The target was a DUF3293 domain-containing protein from Actinomycetospora.

Target sequence: MAERVERFAGYAQARLRVRWHGGGTTELRPADEGTGDFPFDGPVHVLTAHNPGPERLDAAENQRRQEALVAELPAEVETWCGDAGAVDGSHVEESVVVRRLSDETAVALAARYGQDAIFRWTAEAWSILPCDGGEPLHRGWRTRSVGSGRGDRPD

Starting minibinder sequence: SLGELLKALPNLLQMAKNLANAYMKELEEVAKEHGKDSKEYKDLMKEFQSRMRVMMQFIMIVIKEIAKQ

Predicted complex (target, then binder):
């Protein structure tokens, strides 16, 4: 109970950065109420293979795990690179943002990589989906553009 | 167990402190760039309050469980 509360407090405080194919980065942060302009054509899931459970792996192993996770995705999905972690940058995990994946498939995939939860982002909610079948936590959300992604952008 | 709860509480308090420090730094930067009366500052303050409220909910769960022990 205590370890789960602590772990889910971390998930609840996480922010997402999405790196767009043409450049630019959007940062999502959870909110008590309200939503912003949803940038996808449908729900997306945020998956990582980094640091299964309580483990902290080195960068090369985390990268290999993430590449393997991405390789398992069905051919029909659309993906974006991103990262999730603490606002202060003290803990950041590379992630893949995936459209056209079911909740069930996303949760099962993340569980195989030792993850306790995944994120789901819809127009209506930013959600934490436990991989153990527990009750989701649903939040509002807001976004902002964060500096330039790969290139400098004024607007 | 009580031992697990007593470990979790300091960790949650540290998470709250780190969150507050990050937001206070961002608020200072926004104040310098846009002013404290700006929409940007007011929105960021509201965001900070929202995230601290959620953090406090997790902290209170643990405190209540400790009180039951």

All structures and effects on binding described here were computed, and none was measured experimentally.

## Round 1: Glu4Ala

Glu4, early in the binder's first helix, only grazed target Ala2. Replacing it with alanine left predicted affinity essentially unchanged, and the parent sequence was kept. Alanine made the same marginal contact, suggesting that the carboxylate contributed little.

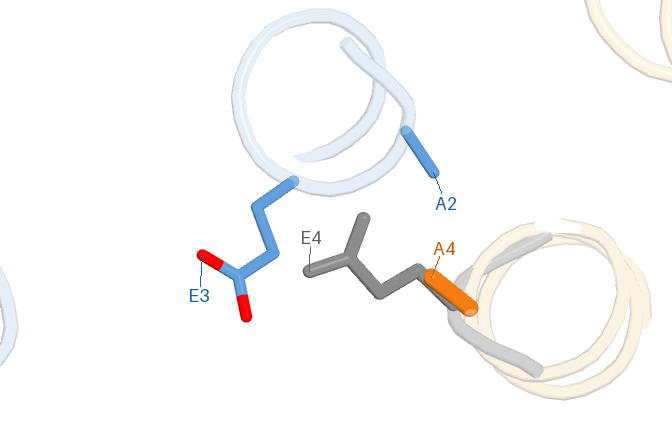
Glu4Ala near target Ala2 and Glu3, with the old side chain in gray, the new one in orange and target residues in blue. Throughout, dashed lines are the polar contacts of just the one model drawn; only those that persist from model to model count as bonds in the text.

## Round 2: Glu4Ile

The same lightly engaged glutamate was changed to isoleucine. Predicted affinity fell, and Glu4 stayed. Isoleucine merely brushed target Ala2 and Glu3, so this position may offer little burial for a larger hydrophobic group.

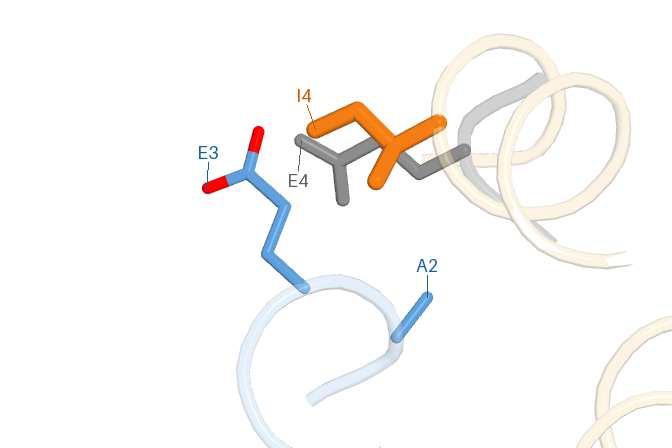
Glu4Ile near target Ala2 and Glu3.

## Round 3: Tyr23Phe and Glu47Ser

Both substituted binder residues engaged target Arg29: Tyr23, in the first helix, through a hydrogen bond, and Glu47, in the second, through packing and a salt bridge. The pair gave a large predicted loss and was discarded. The variant could not be placed reliably on the target. Removing two polar partners of Arg29 was a plausible cause, although this round could not separate their effects.

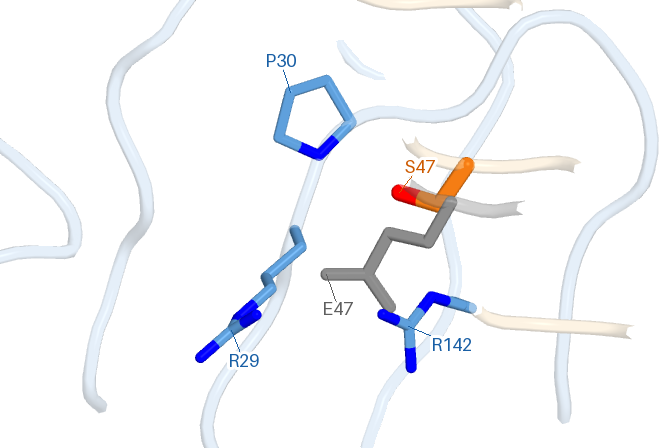
Glu47Ser with target Arg29, Pro30 and Arg142.

## Round 4: Ser50Glu

Ser50, in the binder's second helix, lay against target Asp32 and hydrogen-bonded to its side chain and backbone. The glutamate variant was a better predicted binder and became the parent sequence. Glu50 gave up those bonds but formed a salt bridge with target Arg142, which probably outweighed its proximity to the negative charge of Asp32.

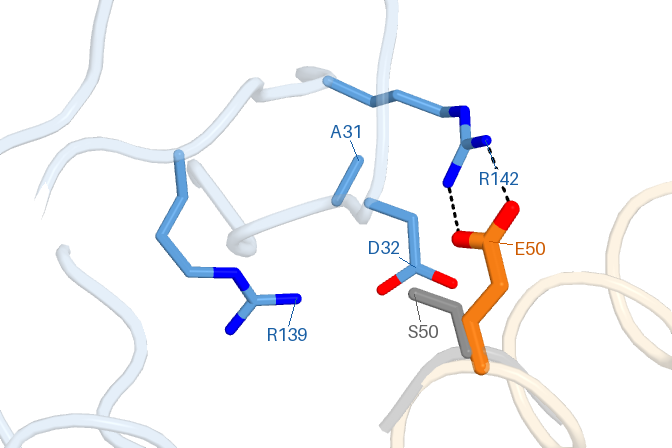
Ser50Glu with target Ala31, Asp32, Arg139 and Arg142.

## Round 5: Arg51Val

Binder Arg51 contacted target Pro30 and Gln13, making side-chain and backbone hydrogen bonds with the latter. Valine brought a predicted loss and was not retained. It scarcely reached Gln13, and the bond from binder Tyr23 to target Arg29 also disappeared. New packing along the first helix apparently could not make up for a side chain unable to hydrogen-bond.

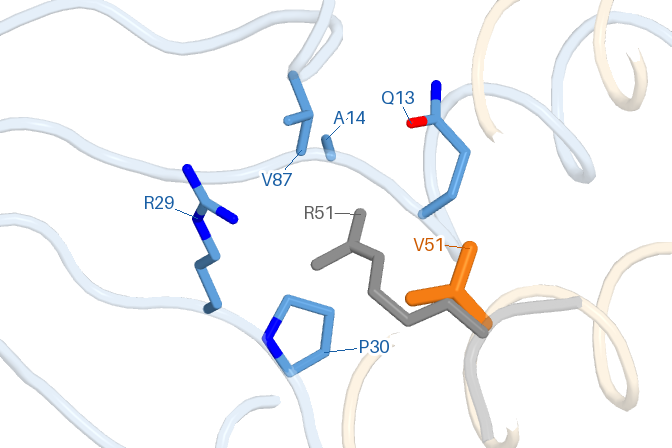
Arg51Val with target Gln13, Ala14, Arg29, Pro30 and Val87.

## Round 6: Leu19Ile

Leu19, in the binder's first helix, made only glancing contact with target Gln13. With isoleucine, predicted affinity rose, and the substitution was carried forward. Ile19 rested against Gln13, while binder Met15 gained contact with target Gly10. The different branching probably fitted the target helix more closely.

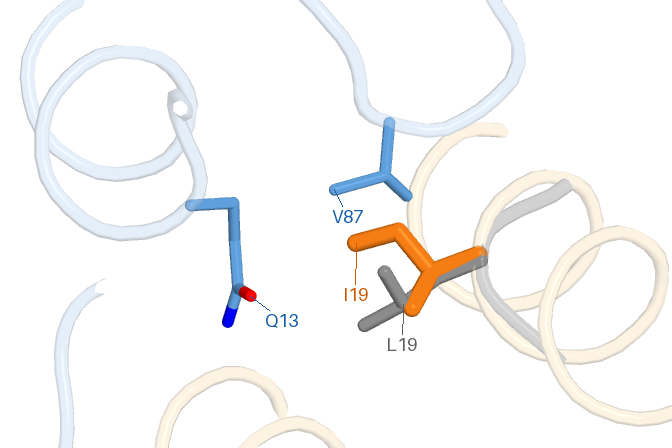
Leu19Ile with target Gln13 and Val87.

## Round 7: Tyr23Trp

Binder Tyr23, still hydrogen-bonded to target Arg29, was replaced with tryptophan. Predicted affinity fell sharply, and tyrosine was kept. Trp23 only skimmed target Arg29 and Val87. Despite new packing elsewhere, binder Glu26 lost its salt bridge to Arg29 and binder Ala22 left target Asp88, suggesting that the larger ring disturbed its neighbors.

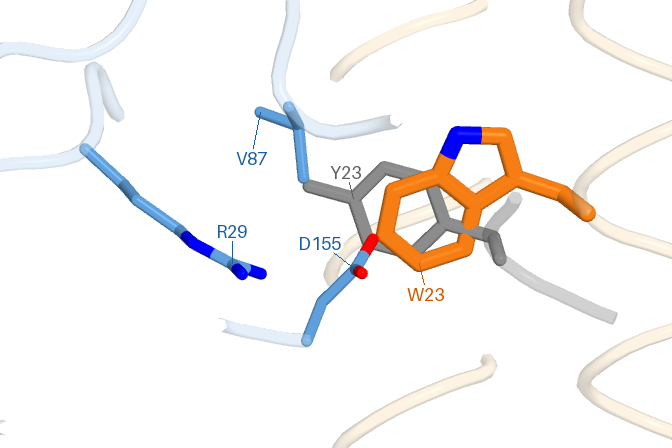
Tyr23Trp with target Arg29, Val87 and Asp155.

## Round 8: Tyr23Lys

Lysine was next substituted for the same partner of target Arg29. The variant was a much poorer predicted binder and was dropped. No dependable binding arrangement emerged. Losing the ring and placing a positive charge near the arginine may both have contributed.

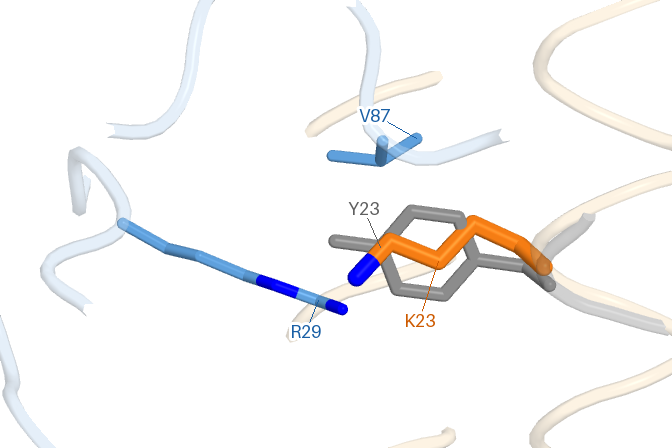
Tyr23Lys laid onto the parent's pose, with target Arg29 and Val87.

## Round 9: Arg53Met

Arg53, in the binder's second helix, formed a salt bridge with target Asp32. Methionine made no appreciable difference to predicted affinity, so the parent sequence stood. Met53 had no persistent target contact, implying that the salt bridge had added little.

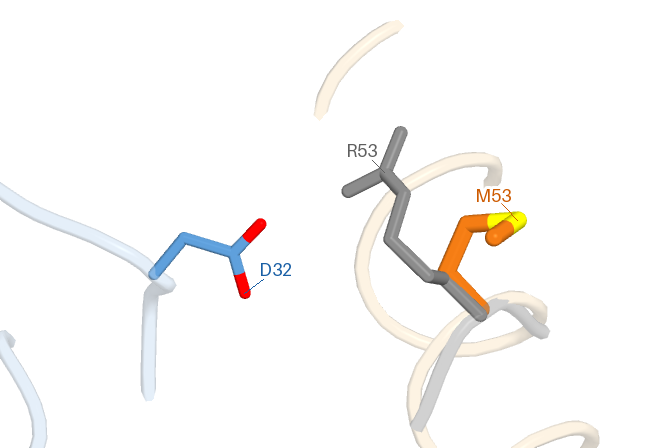
Arg53Met near target Asp32.

## Round 10: Asn18Tyr

Asn18, in the binder's first helix, lay just within reach of target Asp88. Tyrosine produced a large predicted loss and was rejected. Tyr18 nevertheless hydrogen-bonded to Asp88, and binder Glu47 gained packing with target Arg29. These contacts did not explain the loss.

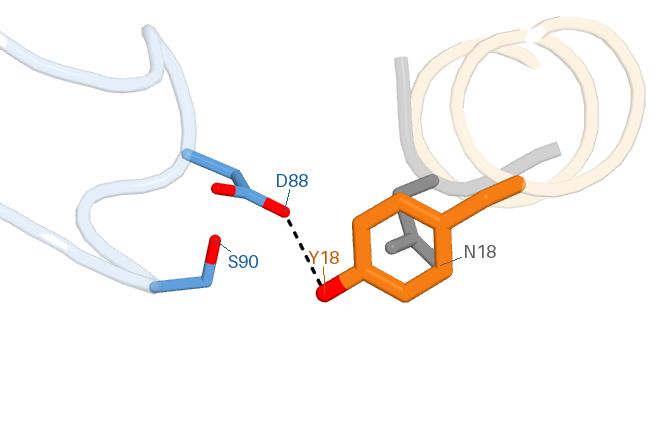
Asn18Tyr with target Asp88 and Ser90.

## Round 11: Glu47Ala

Binder Glu47, salt-bridged to target Arg29, was shortened to alanine. Predicted affinity fell steeply, and the glutamate remained. As in round 3, the complex could not be modelled with confidence. Here Tyr23 was intact, which pointed to the carboxylate at position 47 as an anchor in its own right.

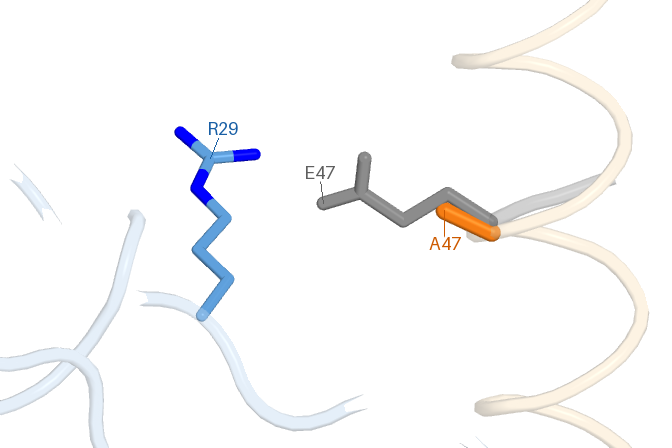
Glu47Ala laid onto the parent's pose, with target Arg29.

## Round 12: Arg51Asn

Binder Arg51, which hydrogen-bonded to target Gln13 and lay against Pro30, was changed to asparagine. The result was a predicted gain and a new parent sequence. Asn51 kept the bond from its backbone to Gln13 and added hydrogen bonds to target Arg139 and the Pro30 backbone. Binder Glu47 gained contact with target Ala31 and a salt bridge to Arg142, while the links from binder Tyr23 to target Arg29 and binder Arg53 to target Asp32 were lost. A neutral amide probably suited this arginine-rich surface because, unlike valine, it could hydrogen-bond, and it brought no further positive charge.

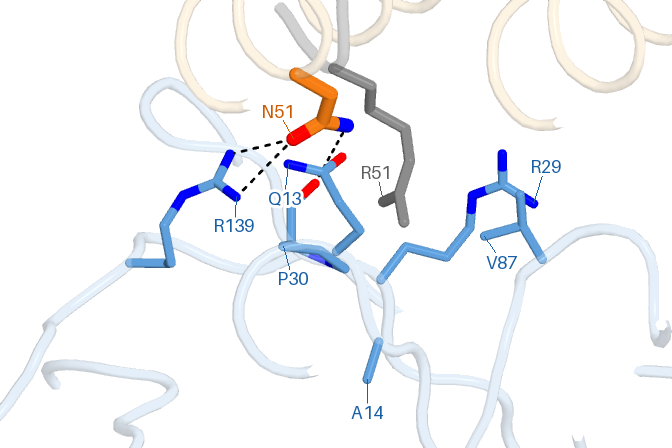
Arg51Asn with target Gln13, Ala14, Arg29, Pro30, Val87 and Arg139.

## Round 13: Glu50Ser and Met55Leu

In the binder's second helix, Glu50 now sat against like-charged target Asp32 without its earlier bridge to Arg142, and Met55 contacted target Ala9 and Gln13. Predicted affinity rose with the two substitutions, and both were carried forward. The restored Ser50 hydrogen-bonded to the Asp32 backbone, whereas Leu55 touched its partners only lightly. Binder Glu47, Asn51 and Val54 gained packing with target Arg29, Pro30 and Arg139, respectively. With Glu47 now serving Arg142, an acid at position 50 may have become a liability, but neither substitution could be credited separately.

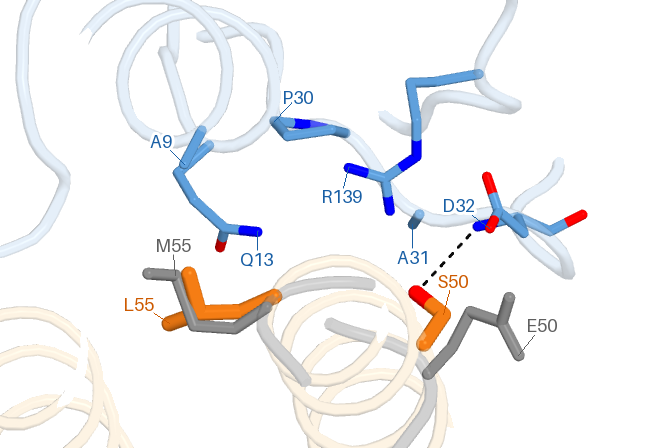
Glu50Ser and Met55Leu with target Ala9, Gln13, Pro30, Ala31, Asp32 and Arg139.

## Round 14: Val54Thr

Binder Val54 rested against target Arg139. The similarly shaped threonine left predicted affinity about level and was not adopted. Thr54 kept the contact and added a hydrogen bond to Arg139, whose benefit may have been offset by the cost of stripping water from the hydroxyl.

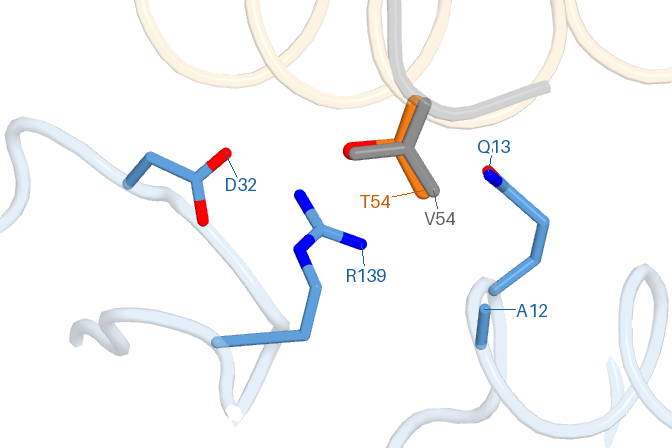
Val54Thr with target Ala12, Gln13, Asp32 and Arg139.

## Round 15: Leu12Trp

Leu12, in the binder's first helix, lay against target Glu6. Tryptophan made a far poorer predicted binder, so leucine stayed. Trp12 spread across target Val5, Glu6 and Ala9, but binder Ala8, Met15 and Glu65 lost their contacts with target Ala2, Ala9 and Met1, respectively. The bulky ring probably wedged the surfaces apart.

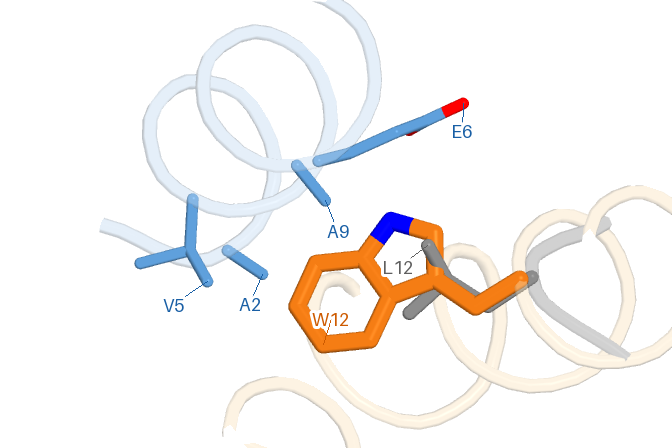
Leu12Trp with target Ala2, Val5, Glu6 and Ala9.

## Round 16: Tyr23His

By this stage, binder Tyr23 only brushed target Arg29 and Val87. Histidine gave a predicted loss and was set aside. It made similarly faint contacts, and binder Asp43 gained a salt bridge to target Arg142, but binder Glu47 and Asn51 lost touch with target Ala31 and Pro30. Tyrosine may have helped indirectly, by positioning nearby residues.

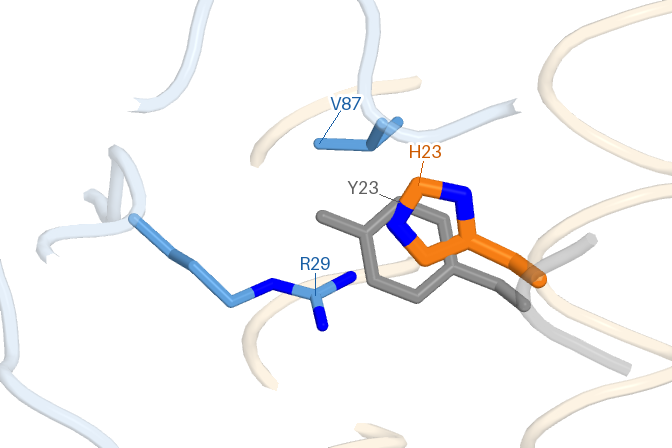
Tyr23His with target Arg29 and Val87.

## Round 17: Tyr23Gln

The same tyrosine, loosely contacting target Arg29 and Val87, was replaced with glutamine. Predicted affinity fell, and the parent sequence was retained. Gln23 and binder Ile19 settled against Val87, but binder Asn51 lost its hydrogen bonds to target Gln13 and Pro30, again suggesting an indirect role for tyrosine.

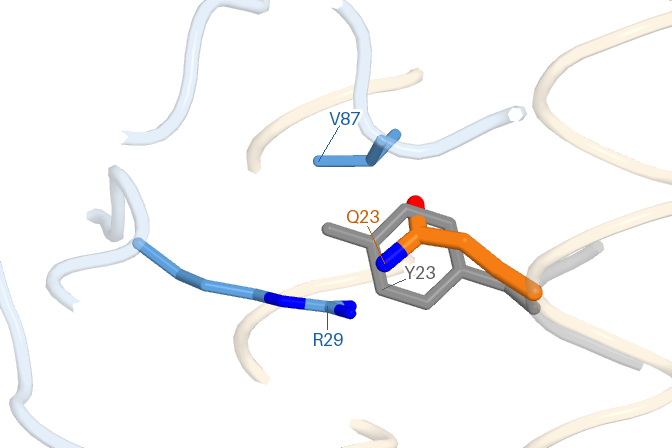
Tyr23Gln with target Arg29 and Val87.

## Final design

The best design came from round 13: SLGELLKALPNLLQMAKNIANAYMKELEEVAKEHGKDSKEYKDLMKEFQSNMRVLMQFIMIVIKEIAKQ

It carried Leu19Ile, Arg51Asn and Met55Leu, with position 50 back at serine. It was a far better predicted binder than the starting design, and its interface was modelled with confidence.

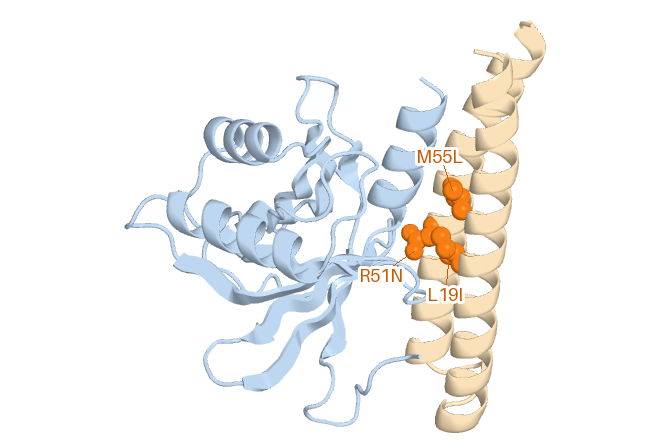
The final complex, with the target in pale blue, the binder in pale orange and side chains differing from the start as orange spheres.

Against the target's basic surface, the predictions favored an acid at binder position 47, bridging Arg29 and Arg142, and a neutral amide at 51, bonding to Pro30 and Arg139. In that setting they favored serine at 50, beside target Asp32, tested together with leucine at 55. Binder Glu26 also bridged target Arg29 and Arg144, though it was never varied.

Along the target's N-terminal helix, the predictions favored moderately sized hydrophobic side chains: binder Leu12 against Glu6 and Ile19 against Gln13. Binder Phe58 covered target Val5, Phe8, Ala9, Ala12 and Leu137, with further contacts from binder Asn11, Met15 and Val62, all four untested.

Binder position 4 tolerated alanine, 53 methionine and 54 threonine. The predictions disfavored removing Glu47, every tested replacement of Tyr23, large aromatics at 12 or 18, isoleucine at 4 and valine at 51.